# Recognizing a Mixed Acidic and Nonpolar Surface on YML108W

A surface that sets carboxylates beside hydrocarbon asks two things of a binder. Its nonpolar side chains favor being covered, while its acidic groups give up water at a cost unless they receive polar partners. The site studied here, on the uncharacterized protein YML108W of Saccharomyces cerevisiae, poses this problem to a 120-residue nanobody.

Target sequence: SKSNTYRMLVLLEDDTKINKEDEKFLKGKPGKMHEFVDELILPFNVDELDELNTWFDKFDAEICIPNEGHIKYEISSDGLIVLMLDKEIEEVVEKVKKFVEENN

Starting nanobody: QLQLQESGPGLVKPSETLSLTCTVSGGSISLDGGRWSWIRQPPGKGLEWIGHIRYLGLAIYNPSLKNRVTISVDTSKNQFSLKLSSVTAADTAVYYCARQGYGGDEYDSRGQGTLVTVSS

Predicted complex (target, then binder):
């Protein structure tokens, strides 16, 4: 959009399980990897402060705080938010998608 | 009961950066959530919202100050901070840190305020 609509990239931790047969090929500690799951269009632009605040008040309360320690987001650029979820809360991916759909 | 306390230099030279820290006690930025805000009151004027930050790092600023303001949060220290660059005498004010709860328009906790004077 010309008004720079906010977007959210949803990433999920991708921990490949290491079995005993694979241990000999590991030289260092595995890095924490995330796979891209989806890109969600948020219902406000970068300059719509009231809409952003209302939306994030609900998102923080309903999604983020109940999953504290397993979820974080970073602002990558103006209007782009990267949401990172731990493997332990994989089911929350669908809750995020539903939340965005219901609060559009 | 949440308590918020501003700290930082009370005197800043023109063109330099004003830097304040708010220390939160009696609660937790990451568990209580909310919008962690900076506001100011210049002498003889009303309150002006500077901006706020959410516990995971999303900061929103007053458009009139956006180019000069950075707000940051360190949940491990239970603190959030304000940097206002390129200050002038117009930035002389009492600065407050405050919290807005989710869904509310009012501040439910606020510090006592700290006067910052911009003067050569």

All structures and binding effects described here are computed, and none is measured in the laboratory. Numbering is sequential along each chain, with no antibody scheme applied.

In the starting model, binder Arg35 (CDR1), Arg54 (CDR2) and Tyr102 (CDR3) meet a target helix carrying Asp57 and Asp60. Binder Leu56, Leu58 and Ile60, all in CDR2, cover a largely nonpolar patch formed by the target's helices and strands. Each round edits the current lead, meaning the best design so far.

## The nonpolar patch and the acidic helix

Round 1 tests Leu58Tyr, which on this prediction would make binding far weaker. Binder Leu58 rests against target Phe56, Tyr73 and Ile75, whereas the variant has no reliable bound arrangement. Burying a hydroxyl without a partner may be costly, although no dependable contacts confirm this. The leucine stays.

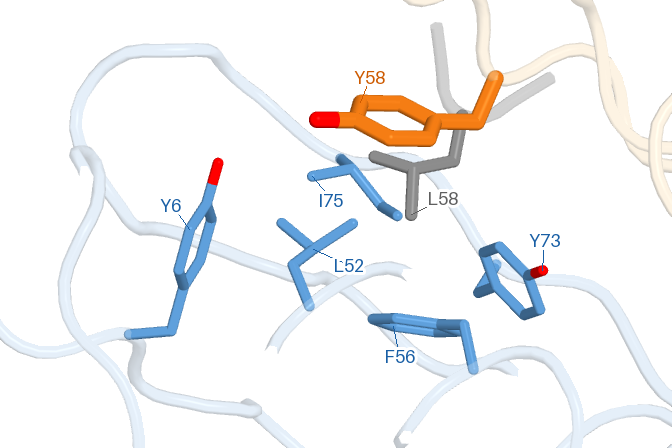
Leu58Tyr is shown near target Phe56, Tyr73 and Ile75, with the old side chain gray, the new one orange and target residues blue. Each close-up shows one of several predicted models, with close polar atoms joined by dashes; a bond that most other predictions lack is treated as absent in the text.

Round 2 makes Arg54Ile, which in silico should sharply lower affinity for the target. Binder Arg54 forms salt bridges with target Asp57 and Asp60 and hydrogen bonds to the backbone of target Asn53 and Phe56. Isoleucine offers neither charge nor side-chain donors, which plausibly explains why the variant cannot be placed with confidence.

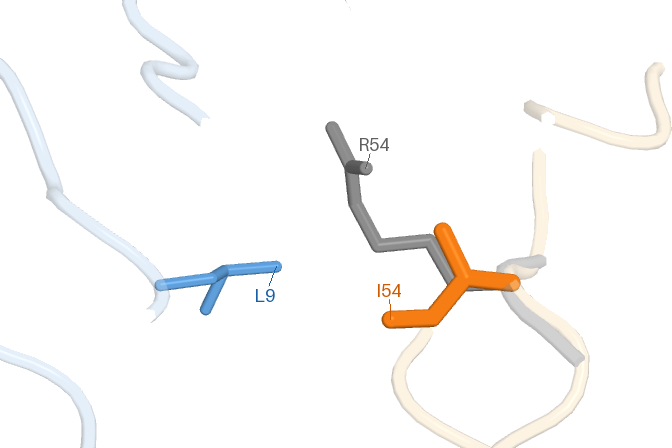
Arg54Ile is shown with target Leu9, the old binder superimposed on the new pose.

In round 3, predicted binding by the Arg54Thr variant trails that of the current lead by a wide margin. Again no trustworthy complex emerges. Threonine can hydrogen bond but is short and neutral, so polarity alone appears unable to replace arginine's reach and charge. The starting design remains the current lead.

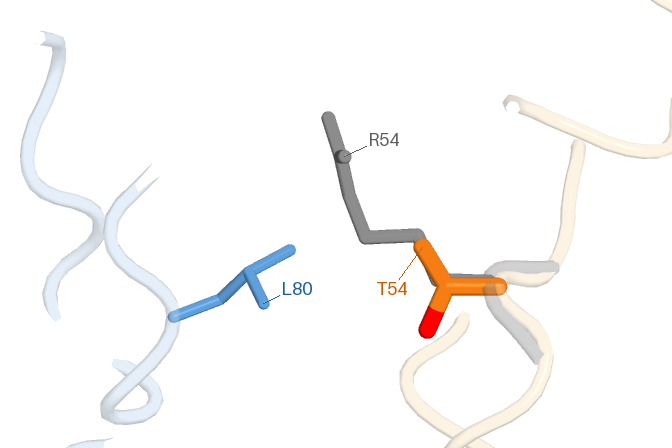
Arg54Thr is shown with target Leu80, the old binder superimposed on the new pose.

## CDR2 and its neighboring loops

Round 4 combines Leu56Ser, Leu58Phe and Ile60Leu, and next to the current lead this variant is predicted to bind better. Binder Ser56 gives up leucine's contacts with target Cys64 and Lys72 but hydrogen bonds to target Tyr73. Binder Phe58 keeps its predecessor's partners and adds target Leu52, which binder position 60 releases while staying on target Leu49.

Elsewhere, binder Tyr55 gains contact with target Asp60 but loses its hydrogen bonds to the backbone of target Cys64 and Ile65. Binder His52 also loses its bond to target Asn53. This round cannot assign credit to any one edit, and all three are carried forward.

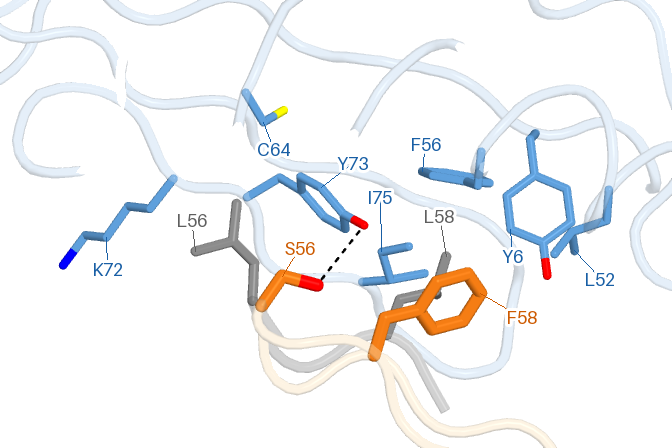
Leu58Phe and Leu56Ser are shown among target Leu52, Phe56, Cys64, Lys72, Tyr73 and Ile75.

Round 5 introduces Trp36Leu, Gln100Arg and Asp105Gly, and with them modelled binding weakens greatly. None of the original residues touches the target steadily, and the variant's placement is uncertain, so contacts do not explain the loss. One or more may support the nanobody's own shape. The set is discarded.

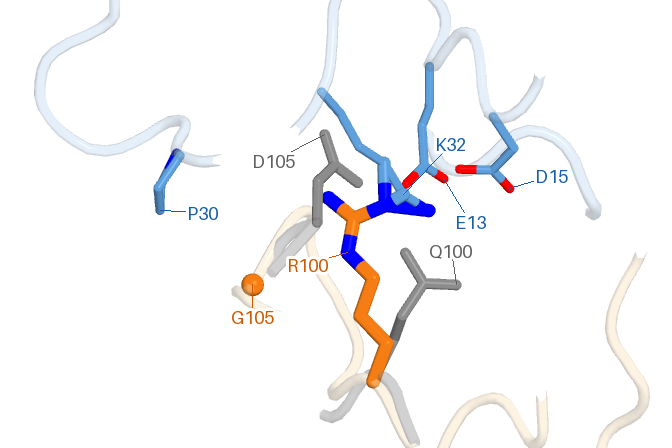
Gln100Arg and Asp105Gly are shown with target Glu13, Asp15, Pro30 and Lys32, the old binder overlaid on the new pose.

Round 6 tests the reversion Leu60Ile, which on this prediction would make binding weaker. Isoleucine regains target Leu52, but among other shifts, hydrogen bonds disappear between binder Arg54 and target Asn53 and between binder Tyr102 and target Asp60. A side chain that branches next to the backbone may seat the loop differently. Binder Leu60 is kept, and probably accounts for some of the gain in round 4.

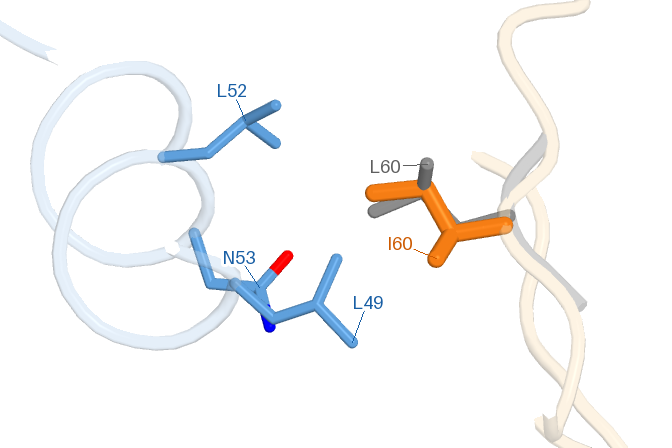
Leu60Ile is shown beside target Leu49, Leu52 and Asn53.

Round 7 makes Ser30Trp in CDR1, which in silico should lower affinity. Serine only grazes target Ile65 and Glu68, while tryptophan lies against target Glu68 and Gly69. Meanwhile binder Tyr55 leaves target Asp60 and Cys64, and binder Tyr102 leaves target Ile65. Bulk at the rim seems to disturb more useful packing nearby, and the serine stays.

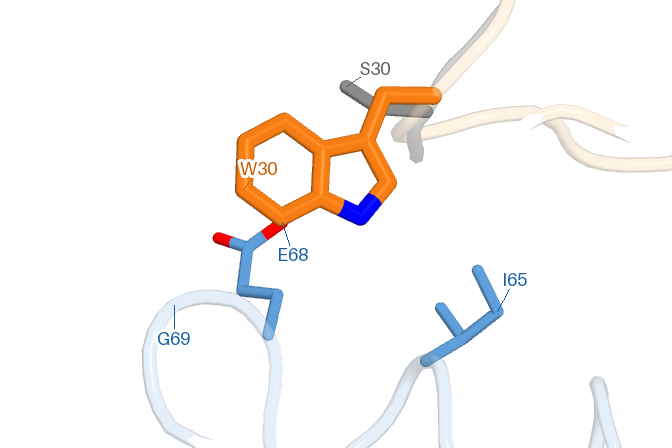
Ser30Trp is shown beside target Ile65, Glu68 and Gly69.

In round 8, computed binding by a variant carrying Ser56Leu, Phe58Leu and Gly104Glu resembles that of the current lead. Both leucines recover their starting contacts, giving up the serine's hydrogen bond and the ring's reach to target Leu52. Binder Glu104 finds no lasting partner. The edits could be individually neutral or could cancel, and none is adopted.

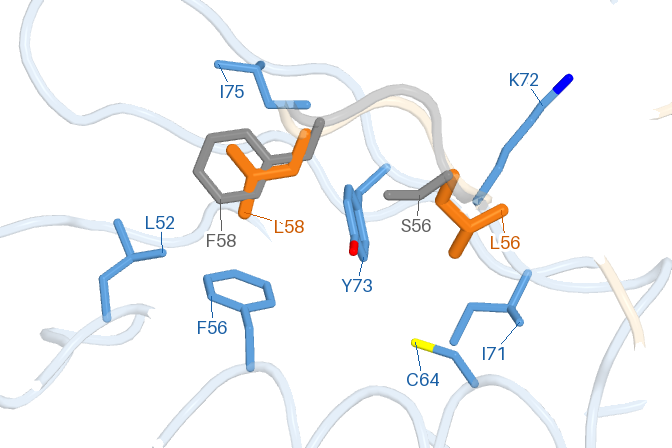
Phe58Leu and Ser56Leu are shown among target Leu52, Phe56, Cys64, Lys72, Tyr73 and Ile75.

## Polar positions and the rim

Round 9 makes Asp32Arg, and next to the current lead the variant is expected to bind far worse. Binder Asp32 has no persistent target contact and the variant has no credible bound position, so the contacts offer no explanation. Reversing the charge might disturb CDR1 or crowd an already positive face. The aspartate is retained.

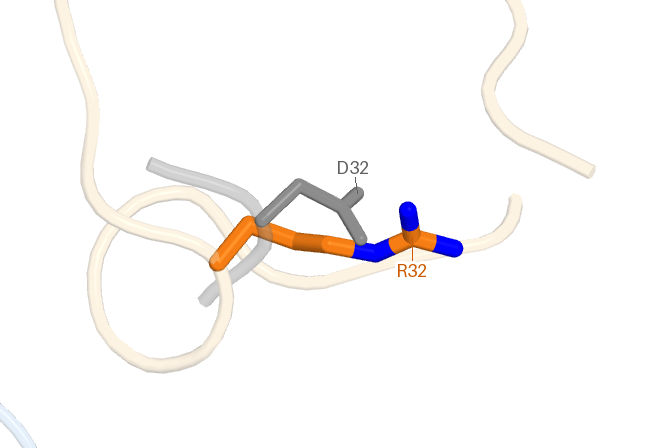
Asp32Arg is shown with no target residue near enough to draw.

With His52Ser in round 10, predicted binding holds about steady. In the current lead the histidine only brushes target Asn53, and serine makes no regular contact. The histidine's hydrogen bond to that asparagine comes and goes across the designs, and appears dispensable here. The current lead is unchanged.

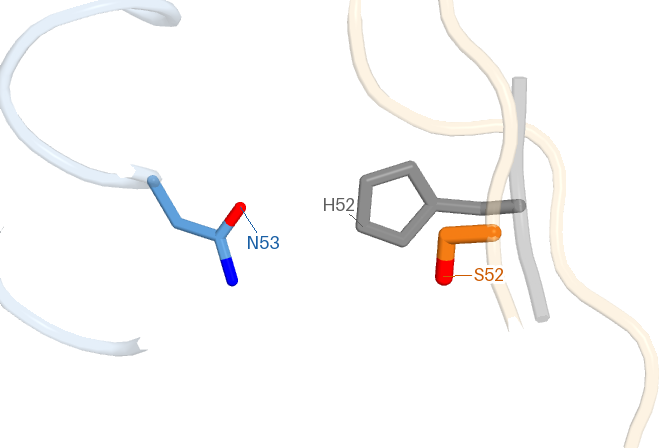
His52Ser is shown beside target Asn53.

Round 11 tests Arg35Ser, which on this prediction would make binding much weaker. Binder Arg35 lies against target Asn53 and forms a salt bridge with target Asp57. Serine can supply neither the length nor the charge, and the complex becomes poorly defined. The acidic helix seems to need this arginine as well as binder Arg54, and both stay.

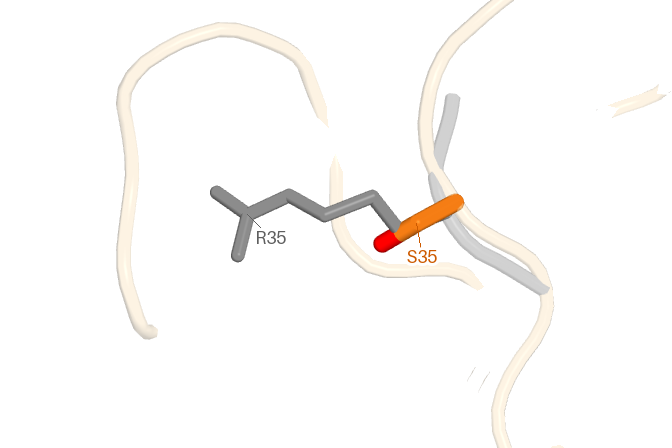
Arg35Ser is shown with the old binder overlaid on the new pose and no target residue close enough to draw.

Round 12 makes Leu31Lys, which in silico should leave affinity about the same. Leucine skims target Ile65, and lysine skims target Ile65 and Glu68 without forming a salt bridge. A positive charge that is merely near a carboxylate, and probably still hydrated, seems to add little. The edit is not kept.

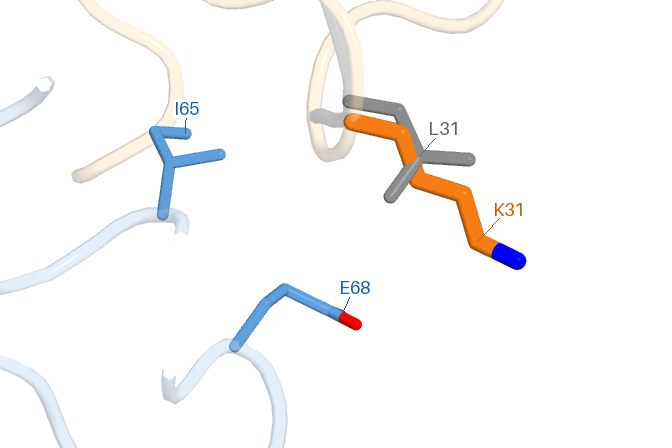
Leu31Lys is shown beside target Ile65 and Glu68.

## Where the target's helices meet its strands

In round 13, modelled binding by the Phe58Trp variant surpasses that of the current lead. Both rings touch target Leu52, Phe56, Tyr73 and Ile75, so the list of partners does not explain the gain. The larger indole may cover the same patch more completely. Its success also suggests that size alone is not tyrosine's problem in round 1, although the neighboring residues differ there. Binder Trp58 is carried forward.

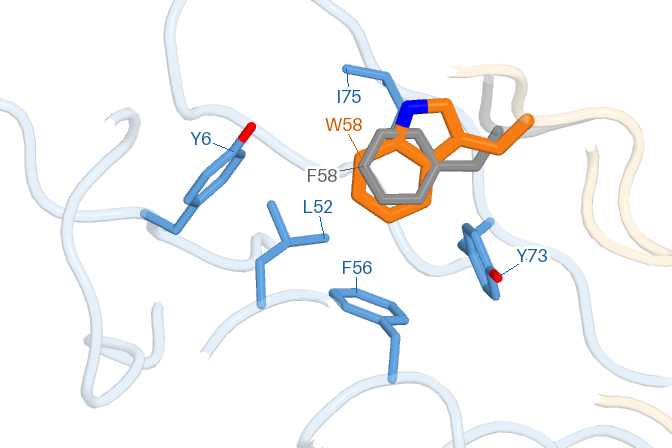
Phe58Trp is shown among target Tyr6, Leu52, Phe56, Tyr73 and Ile75.

Round 14 makes Ser56Leu alone, and next to the current lead the variant is predicted to bind better. Leucine trades the hydrogen bond to target Tyr73 for packing across target Cys64, Lys72 and Tyr73. Binder Tyr55 recovers its bonds to the backbone of target Cys64 and Ile65, while binder Trp58 exchanges target Tyr73 for Leu49.

The leucine may help seat the whole loop. Since it brings no net gain with its companions in round 8, its value may depend on its neighbors. The edit joins the current lead.

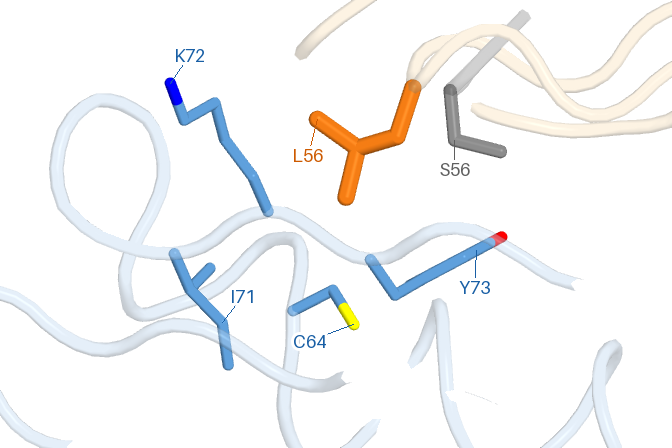
Ser56Leu is shown beside target Cys64, Ile71, Lys72 and Tyr73.

With Trp58Phe in round 15, computed binding weakens greatly. Phenylalanine picks up target Tyr6 and Tyr73 but releases target Leu49 and Asn53. Packing is also lost between binder Arg54 and target Asp57, binder Leu60 and target Asn53, and binder Ser30 and target Glu68, though other contacts appear. The loss exceeds the gain in round 13, suggesting that the indole matters more once binder Leu56 is present. The tryptophan stays.

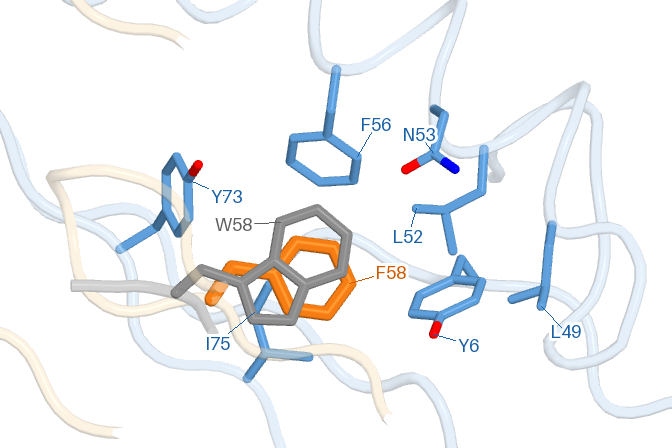
Trp58Phe is shown among target Tyr6, Leu49, Leu52, Asn53, Phe56, Tyr73 and Ile75.

## The interface as a whole

The best design is that of round 14. It differs from the start only by Leu58Trp and Ile60Leu, yet is predicted to bind far better, with a confidently modelled interface.

Final nanobody: QLQLQESGPGLVKPSETLSLTCTVSGGSISLDGGRWSWIRQPPGKGLEWIGHIRYLGWALYNPSLKNRVTISVDTSKNQFSLKLSSVTAADTAVYYCARQGYGGDEYDSRGQGTLVTVSS

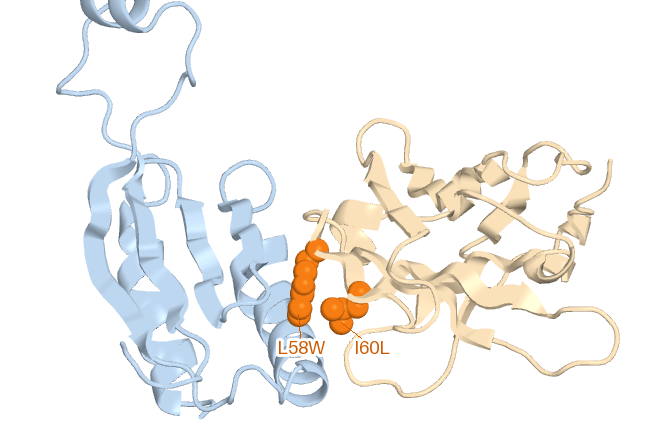
The final complex is shown with the target pale blue, the binder pale orange and the side chains that differ from the start as orange spheres.

Opposite the target's Asp57 and Asp60, the predictions favor long, positive side chains, supplied by binder Arg35 and Arg54. Binder Tyr55, Tyr102 and the Gly103 backbone add hydrogen bonds, though no edit tests them. On the nonpolar patch, the predictions favor a large aromatic, tryptophan, at binder position 58, flanked by leucines at 56 and 60.

They disfavor shorter, neutral replacements for either arginine, as well as tyrosine at binder position 58, isoleucine at 60 and tryptophan at 30. Binder positions 31 and 52 tolerate the edits tried, but a lack of contact does not make a position free to change. Charge reversal at binder Asp32 and the combination of Trp36Leu, Gln100Arg and Asp105Gly are both predicted to be very costly.